The target is a putative transcriptional regulator from Enterobacterales.

Target sequence: MKRDSFTNGVIDQTLHWIDENIHERVTLDDLARKTGYSKWHFQRLFYARMSITAASYIRNAKLMRSVIDLKFSDRNIISIAEKYGFSSQQSYTRTFKHVMKCTPSLCRTRCDSSLTDMAPGDVCKACRQMFSHDE

Starting nanobody, numbered sequentially rather than by an antibody scheme: EVQLVESGGGVVQPGGSLRLSCVASRIIIRPLLVAWYRQTPGNQRDWLATITIDGKTNYADSVKGRFTVSRDNAKNTVYLQMNSLRPEDTALYYCRDEFFGYWGQGTLVTVSS

Predicted complex (target, then binder):
Amino acid sequence: MKRDSFTNGVIDQTLHWIDENIHERVTLDDLARKTGYSKWHFQRLFYARMSITAASYIRNAKLMRSVIDLKFSDRNIISIAEKYGFSSQQSYTRTFKHVMKCTPSLCRTRCDSSLTDMAPGDVCKACRQMFSHDE
Amino acid sequence: EVQLVESGGGVVQPGGSLRLSCVASRIIIRPLLVAWYRQTPGNQRDWLATITIDGKTNYADSVKGRFTVSRDNAKNTVYLQMNSLRPEDTALYYCRDEFFGYWGQGTLVTVSS
């Protein structure tokens, strides 16, 4: 069945709740419970609107927002990991590297190909997205 | 600081067309997930459309077939093409980067004769 005004409103409230709780561990079970939908029904509605799963959305939102802390604050990486609800610096670094194709430390200090000059490698995804224009 | 700037709003007659633009002004160089919303006085913002960096789109039923979201990654700009405008489309239009959660200030669209 197609989305309607009510179901879009539920997704809006879910996105608002995720924003308010981005610094906590948030699971699909938590979101489904908040909405009163089954996990399957919630995920279907979320995907139909967002084109990504709820888990992927939350993970990517945490990582993207953490890039702001990496580039524009002096916070150490363990504190950033804790801020975004990762259980450890190691978990944060692993997840960041999987998604961004570079470590948080590298992202903070260098976001161009100069750090990979000795071998062709991917420029950090976050750096590419943030600095591929002159900004 | 991440900011989005909407532009392209104005006054148009029923049946007319407008194209809105959404440009990231500082840090976000290619927004990964952008949505358009609109708001009338006294009401919550209503979701209209979403576009991914790969160009996948989704639309609210109220605008499907009349509105088209697109992007030009070279210009770091997301567009909302609005056709067959109706008086009920009169609203303040916002774009939002869904991963960063930032809102623009909005651009006003008025549909009246």

All structures and binding effects here are computed, so read them as predictions rather than measurements.

## Candidate 1: R96W

What happens when R96W puts tryptophan into the binder's CDR3? Predicted binding is greatly reduced, and the starting design remains the incumbent, the best design so far.

Arg96 has no steady contact with the target, yet with Trp96 the binder cannot be placed with confidence. Lost contacts do not explain this, though the bulky ring may disturb the loop's shape.

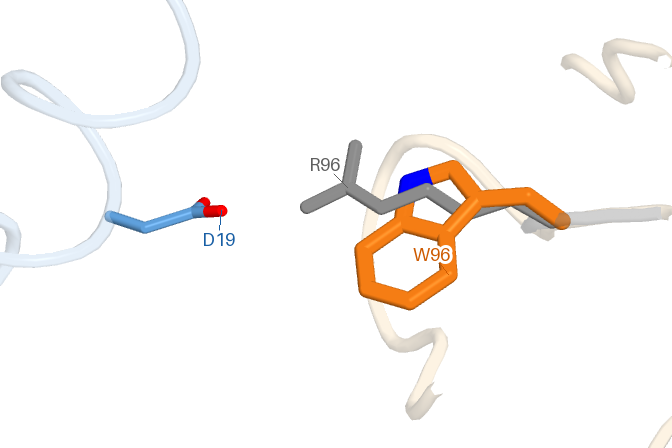
R96W laid onto the earlier pose near target Asp19, with the old side chain in gray, the new one in orange and the target residue in blue. These views use one predicted model apiece and draw its polar contacts as dashes; a bond that most other predictions lack is treated as absent in the text.

## Candidate 2: F100L

How does the binder fare when F100L swaps a CDR3 ring for a branched side chain? The mutation is expected to enhance affinity, and this candidate becomes the incumbent.

Phe100 lies against target Met64, Arg65 and Ile68. Leu100 keeps Met64 and Arg65 as the pose shifts, which suggests that a smaller hydrophobic group settles more comfortably against this helix.

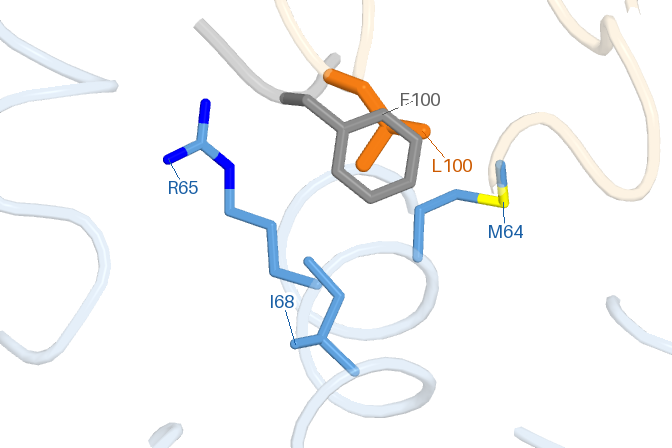
F100L beside target Met64, Arg65 and Ile68.

## Candidate 3: R26K/N58M

What comes of changing CDR1 and CDR2 together with R26K/N58M? Predicted binding is reduced, so neither mutation is kept.

Binder Asn58 hydrogen-bonds to target Ser51 and the Tyr47 backbone, which a methionine side chain cannot reproduce. The binder adopts a different pose, with Met58 against target Phe72. Arg26 rests on target Thr116, whereas Lys26 only grazes Asp12 and Arg49. The lost hydrogen bonds are a plausible cause, but the mutations are not tested separately.

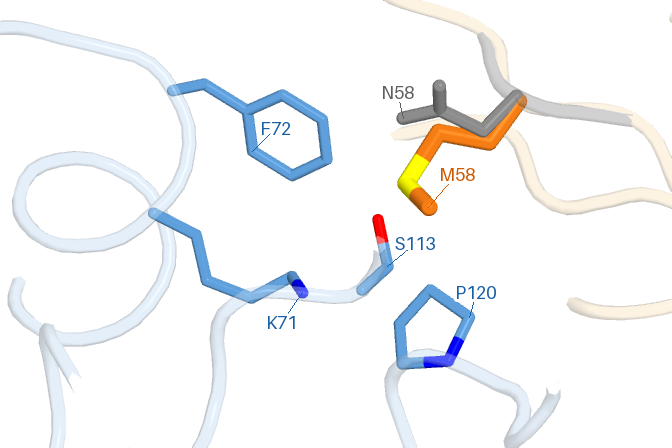
N58M, with the old binder laid onto the new pose, near target Lys71, Phe72, Ser113 and Pro120.

## Candidate 4: F99I

What does F99I do by removing the remaining CDR3 phenylalanine? Predicted binding is essentially unchanged, and the incumbent keeps Phe99.

The ring nestles among target Ile52, Tyr57, Asn60, Ala61 and Met64. Ile99 reaches all but Ile52, while binder Leu32 picks up target Asn60 and Met100, perhaps offsetting the loss.

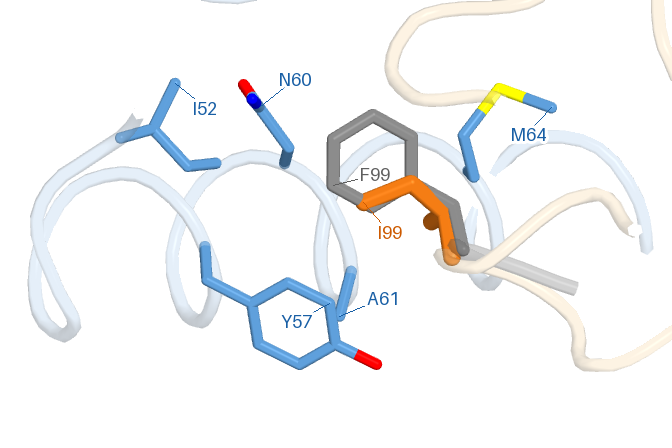
F99I among target Ile52, Tyr57, Asn60, Ala61 and Met64.

## Candidate 5: I27F/I28Y

How does CDR1 respond to the neighboring aromatic rings of I27F/I28Y? Predicted binding is improved, and both mutations join Leu100 in the incumbent.

Ile27 leans on target Leu115, which Phe27 merely brushes. Ile28 has no steady partner, but Tyr28 forms backbone-to-backbone hydrogen bonds with target Gly121 and Asp122. As the pose shifts, binder Arg96 gains a salt bridge to target Asp19, though it also nears the like-charged Arg65, and binder Leu33, Thr50 and Asn58 give up some contacts. The benefit may come from this overall resettling, and neither mutation can be credited alone.

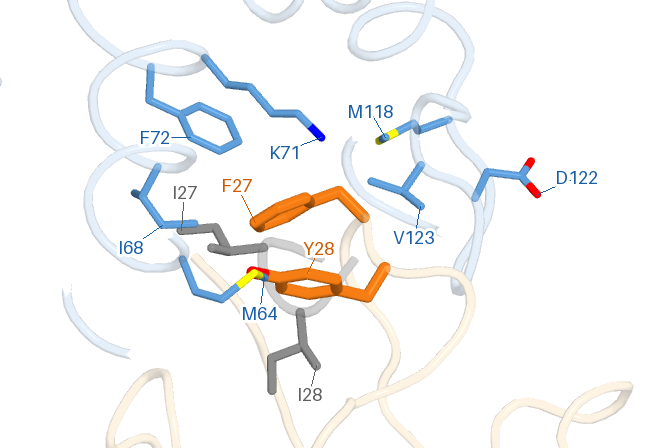
I27F/I28Y, with the old binder laid onto the new pose, near target Ile68, Lys71, Met118, Asp122 and Val123.

## Candidate 6: F99I

What does F99I do with the new CDR1 in place? This time it is expected to reduce affinity sharply, and Phe99 stays.

Ile99 again misses target Ile52, and it lacks the backbone hydrogen bond that Phe99 now makes to target Arg65. The pose moves and binder Arg96 loses its salt bridge, apparently without enough compensation from a new one between binder Glu98 and target Arg49. A mutation tolerated in one background can be costly in another.

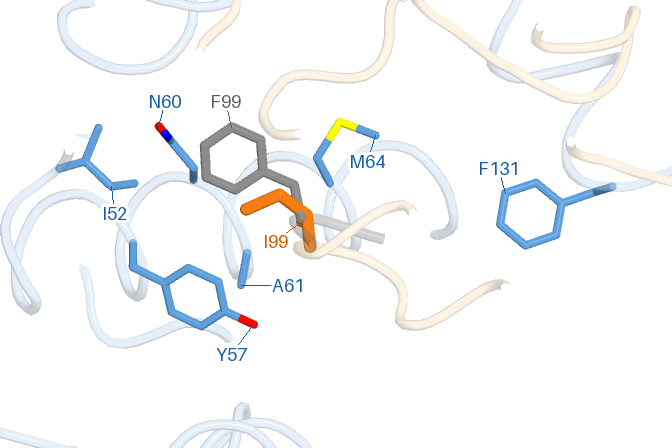
F99I with target Ile52, Tyr57, Asn60, Ala61, Met64 and Phe131.

## Candidate 7: I29G

What follows when I29G removes a CDR1 side chain? Predicted binding falls steeply, leaving the incumbent in place.

Ile29 makes a hydrophobic contact with target Val123. In a shifted pose, Gly29 instead forms a backbone hydrogen bond with target Leu115. That bond probably cannot repay the lost packing, and glycine may also loosen the loop.

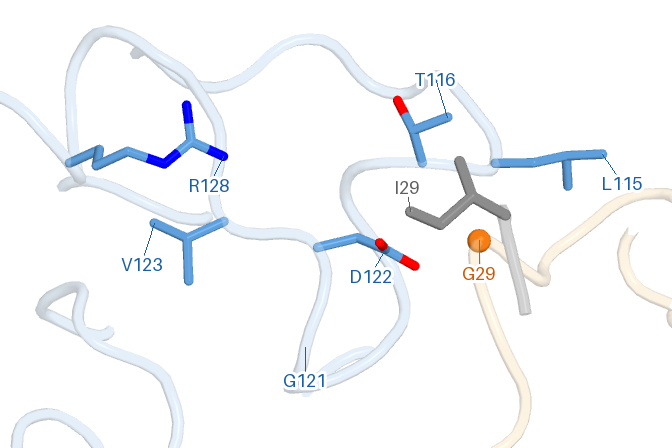
I29G near target Leu115, Gly121, Asp122 and Val123.

## Candidate 8: L32F/E98S

How does L32F/E98S fare, enlarging a CDR1 residue while shortening one in CDR3? The pair is expected to reduce affinity and is not carried forward.

Leu32 touches target Met64 and Phe131, whereas Phe32 meets Ala119 and Pro120 as the pose shifts. Ser98 keeps Glu98's backbone hydrogen bond to target Tyr57 and rests against that residue, but loses Met50. Either loss of packing could be responsible.

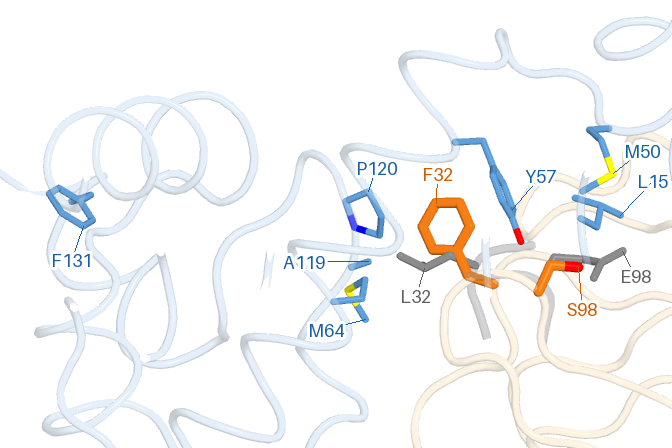
L32F/E98S with target Met50, Tyr57, Met64, Ala119, Pro120 and Phe131.

## Candidate 9: F27Y

What is the effect of adding a hydroxyl through F27Y? Predicted binding stays about the same, so Phe27 remains.

Phe27 only skims target Leu115, while Tyr27 lies against target His133 in a shifted pose. Neither ring appears to gain an advantage from its partner.

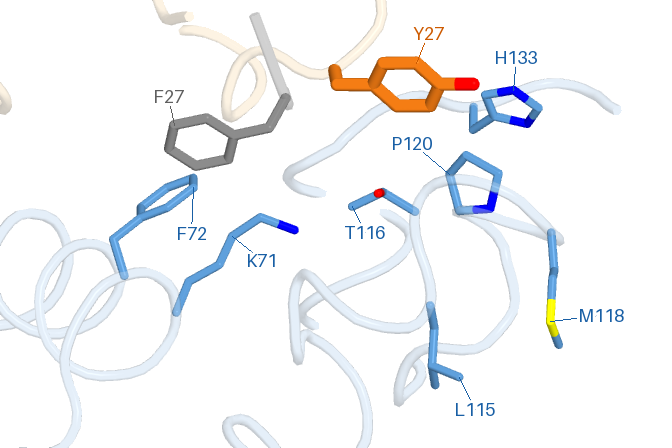
F27Y near target Leu115, Met118, Pro120 and His133.

## Candidate 10: R30E

What happens when R30E reverses a charge in CDR1? Predicted binding is improved, and Glu30 enters the incumbent.

Arg30 sits near target Arg128, positive beside positive. Glu30 removes that pairing and touches target Cys124. Elsewhere, binder Tyr28, Leu32 and Leu33 gain contacts with target Lys71, Cys127 and Phe131, respectively. No new salt bridge appears, so the likely explanation is that relieving repulsion lets the loop settle closer.

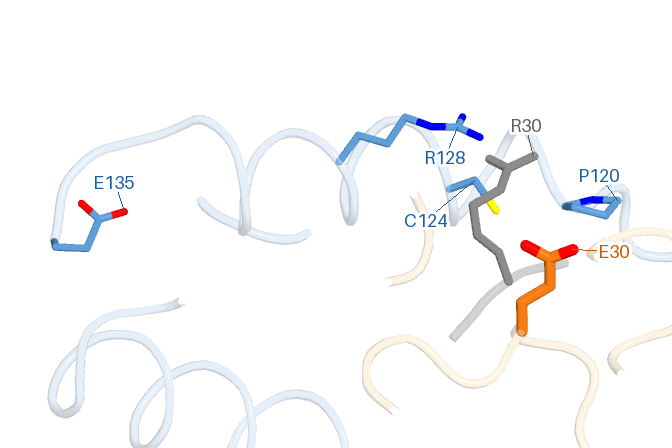
R30E with target Pro120, Cys124, Arg128 and Glu135.

## Candidate 11: Y28F

What does removing a hydroxyl with Y28F do? Expected affinity is about unchanged, and the incumbent retains Tyr28.

Tyr28 lies among target Val67, Lys71, Cys111, Leu115 and Met118, while Phe28 finds Ile68 and Phe72 instead. The hydroxyl seems dispensable, perhaps because this largely hydrophobic region offers a ring alternative resting places.

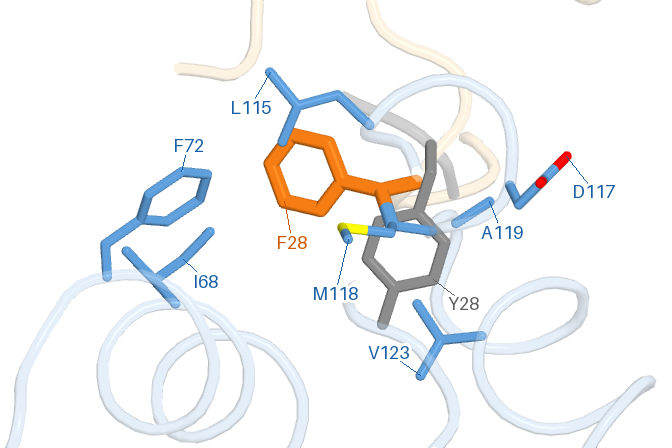
Y28F near target Ile68, Phe72, Leu115 and Met118.

## Candidate 12: E98A/G101Y

How does CDR3 respond when E98A/G101Y trims one side chain and adds another? Predicted binding is greatly reduced, and both mutations are dropped.

Ala98 preserves the backbone bond to target Tyr57 but loses Met50. Gly101 hardly reaches target Arg65, whereas Tyr101 presses against Asp19. The pose shifts, and the contacts that binder Tyr28, Leu32 and Leu33 gained with R30E disappear. Both candidates that shorten Glu98 lose Met50, but each carries another mutation, so the cause remains uncertain.

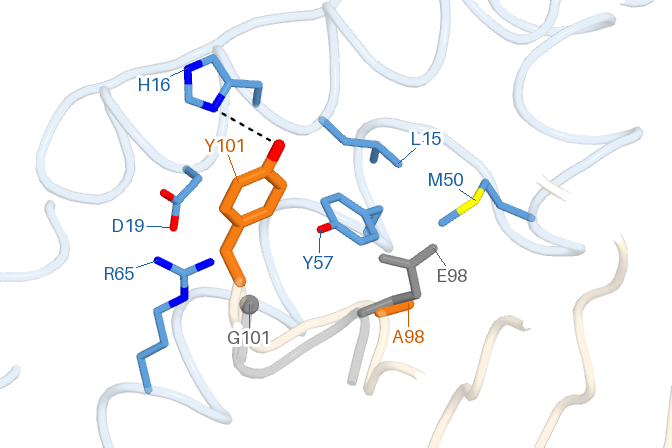
E98A/G101Y with target Asp19, Met50, Tyr57 and Arg65.

## Candidate 13: L100Y

What comes of placing a hydroxyl-bearing ring in CDR3 with L100Y? The mutation is expected to reduce affinity, so Leu100 stays.

Leu100 now contacts target Met64, Arg65 and Ile68. Tyr100 loses Arg65, while binder Tyr28 parts from target Leu115 and binder Ile29 from target Met64. Together with F100L, this suggests that the site suits leucine better than an aromatic ring.

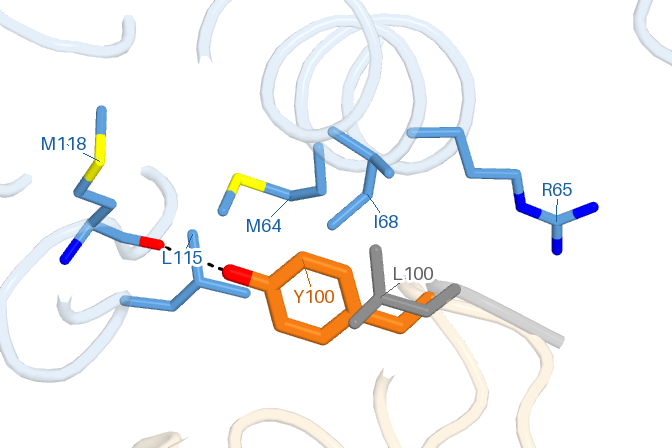
L100Y beside target Met64, Arg65, Ile68, Leu115 and Met118.

## Candidate 14: R96P

What does R96P do at the base of CDR3? Predicted binding is reduced, and the incumbent stands.

Pro96 escapes the like charge of target Arg65 but gives up the salt bridge to Asp19 and finds no steady partner. Binder Val2 gains target Ile68, while binder Tyr28 loses target Lys71. The bridge may matter, but tryptophan fares poorly in a background without it, so Arg96 may also support the loop's shape.

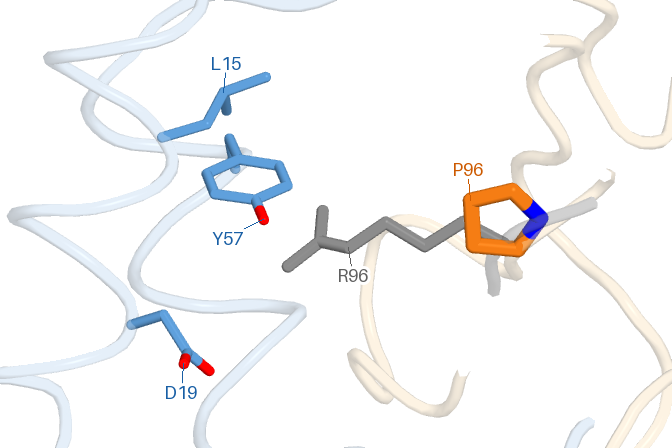
R96P near target Leu15, Asp19 and Tyr57.

## Candidate 15: N58Y/F99G

What happens when N58Y/F99G adds a ring to CDR2 and takes one from CDR3? Predicted binding drops sharply, and neither mutation is kept.

In the incumbent, Asn58 hydrogen-bonds to target Ser51 and the Arg49 backbone, while Phe99 fills the site around target Tyr57 and Met64. The candidate has no reliable modeled pose, so its contacts are unknown. Emptying the Phe99 site is a plausible cause, though Tyr58 could contribute.

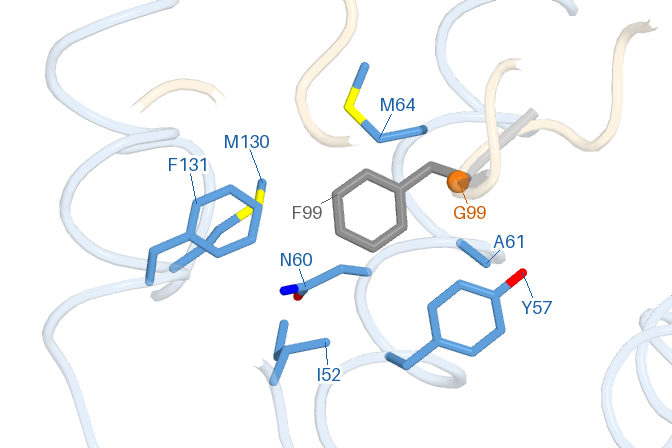
F99G laid onto the earlier pose among target Ile52, Tyr57, Met64 and Phe131.

## What the predictions favor

The best design is candidate 10, which carries I27F/I28Y/R30E/F100L. Its interface is modeled with confidence, and its predicted binding is greatly improved over the start.

Final sequence: EVQLVESGGGVVQPGGSLRLSCVASRFYIEPLLVAWYRQTPGNQRDWLATITIDGKTNYADSVKGRFTVSRDNAKNTVYLQMNSLRPEDTALYYCRDEFLGYWGQGTLVTVSS

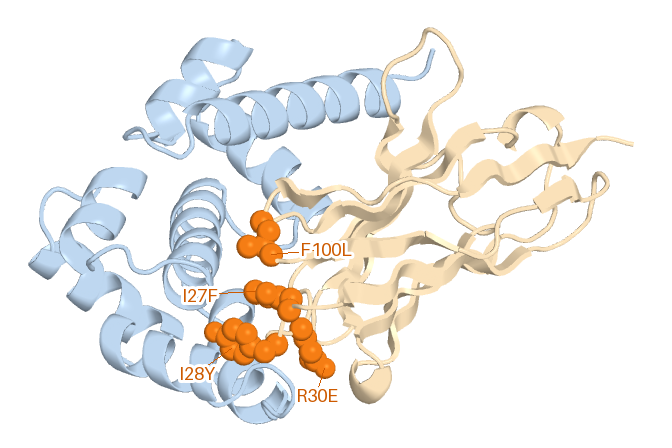
The final complex, with the target in pale blue, the binder in pale orange and the side chains that differ from the start as orange spheres.

In CDR3, the predictions favor a large hydrophobic anchor followed by a smaller aliphatic one. Binder Phe99 sits among target Ile52, Tyr57, Asn60, Ala61, Met64 and Phe131, and binder Leu100 lies along target Met64, Arg65 and Ile68. Nearby, they favor keeping Arg96 opposite target Asp19 and, less certainly, Glu98 against target Met50.

In CDR1, they favor an aromatic pair at positions 27 and 28, with little preference between phenylalanine and tyrosine, then hydrophobic Ile29 against target Val123, and glutamate over arginine at position 30. Binder Leu32 and the hydrogen-bonding Asn58 of CDR2 also look worth keeping, although that evidence comes only from paired mutations.

The predictions argue against a positive charge near target Arg128, glycine at binder position 29, tryptophan or proline at 96, a ring at 100, and a smaller side chain at 99 once the aromatic CDR1 pair is present.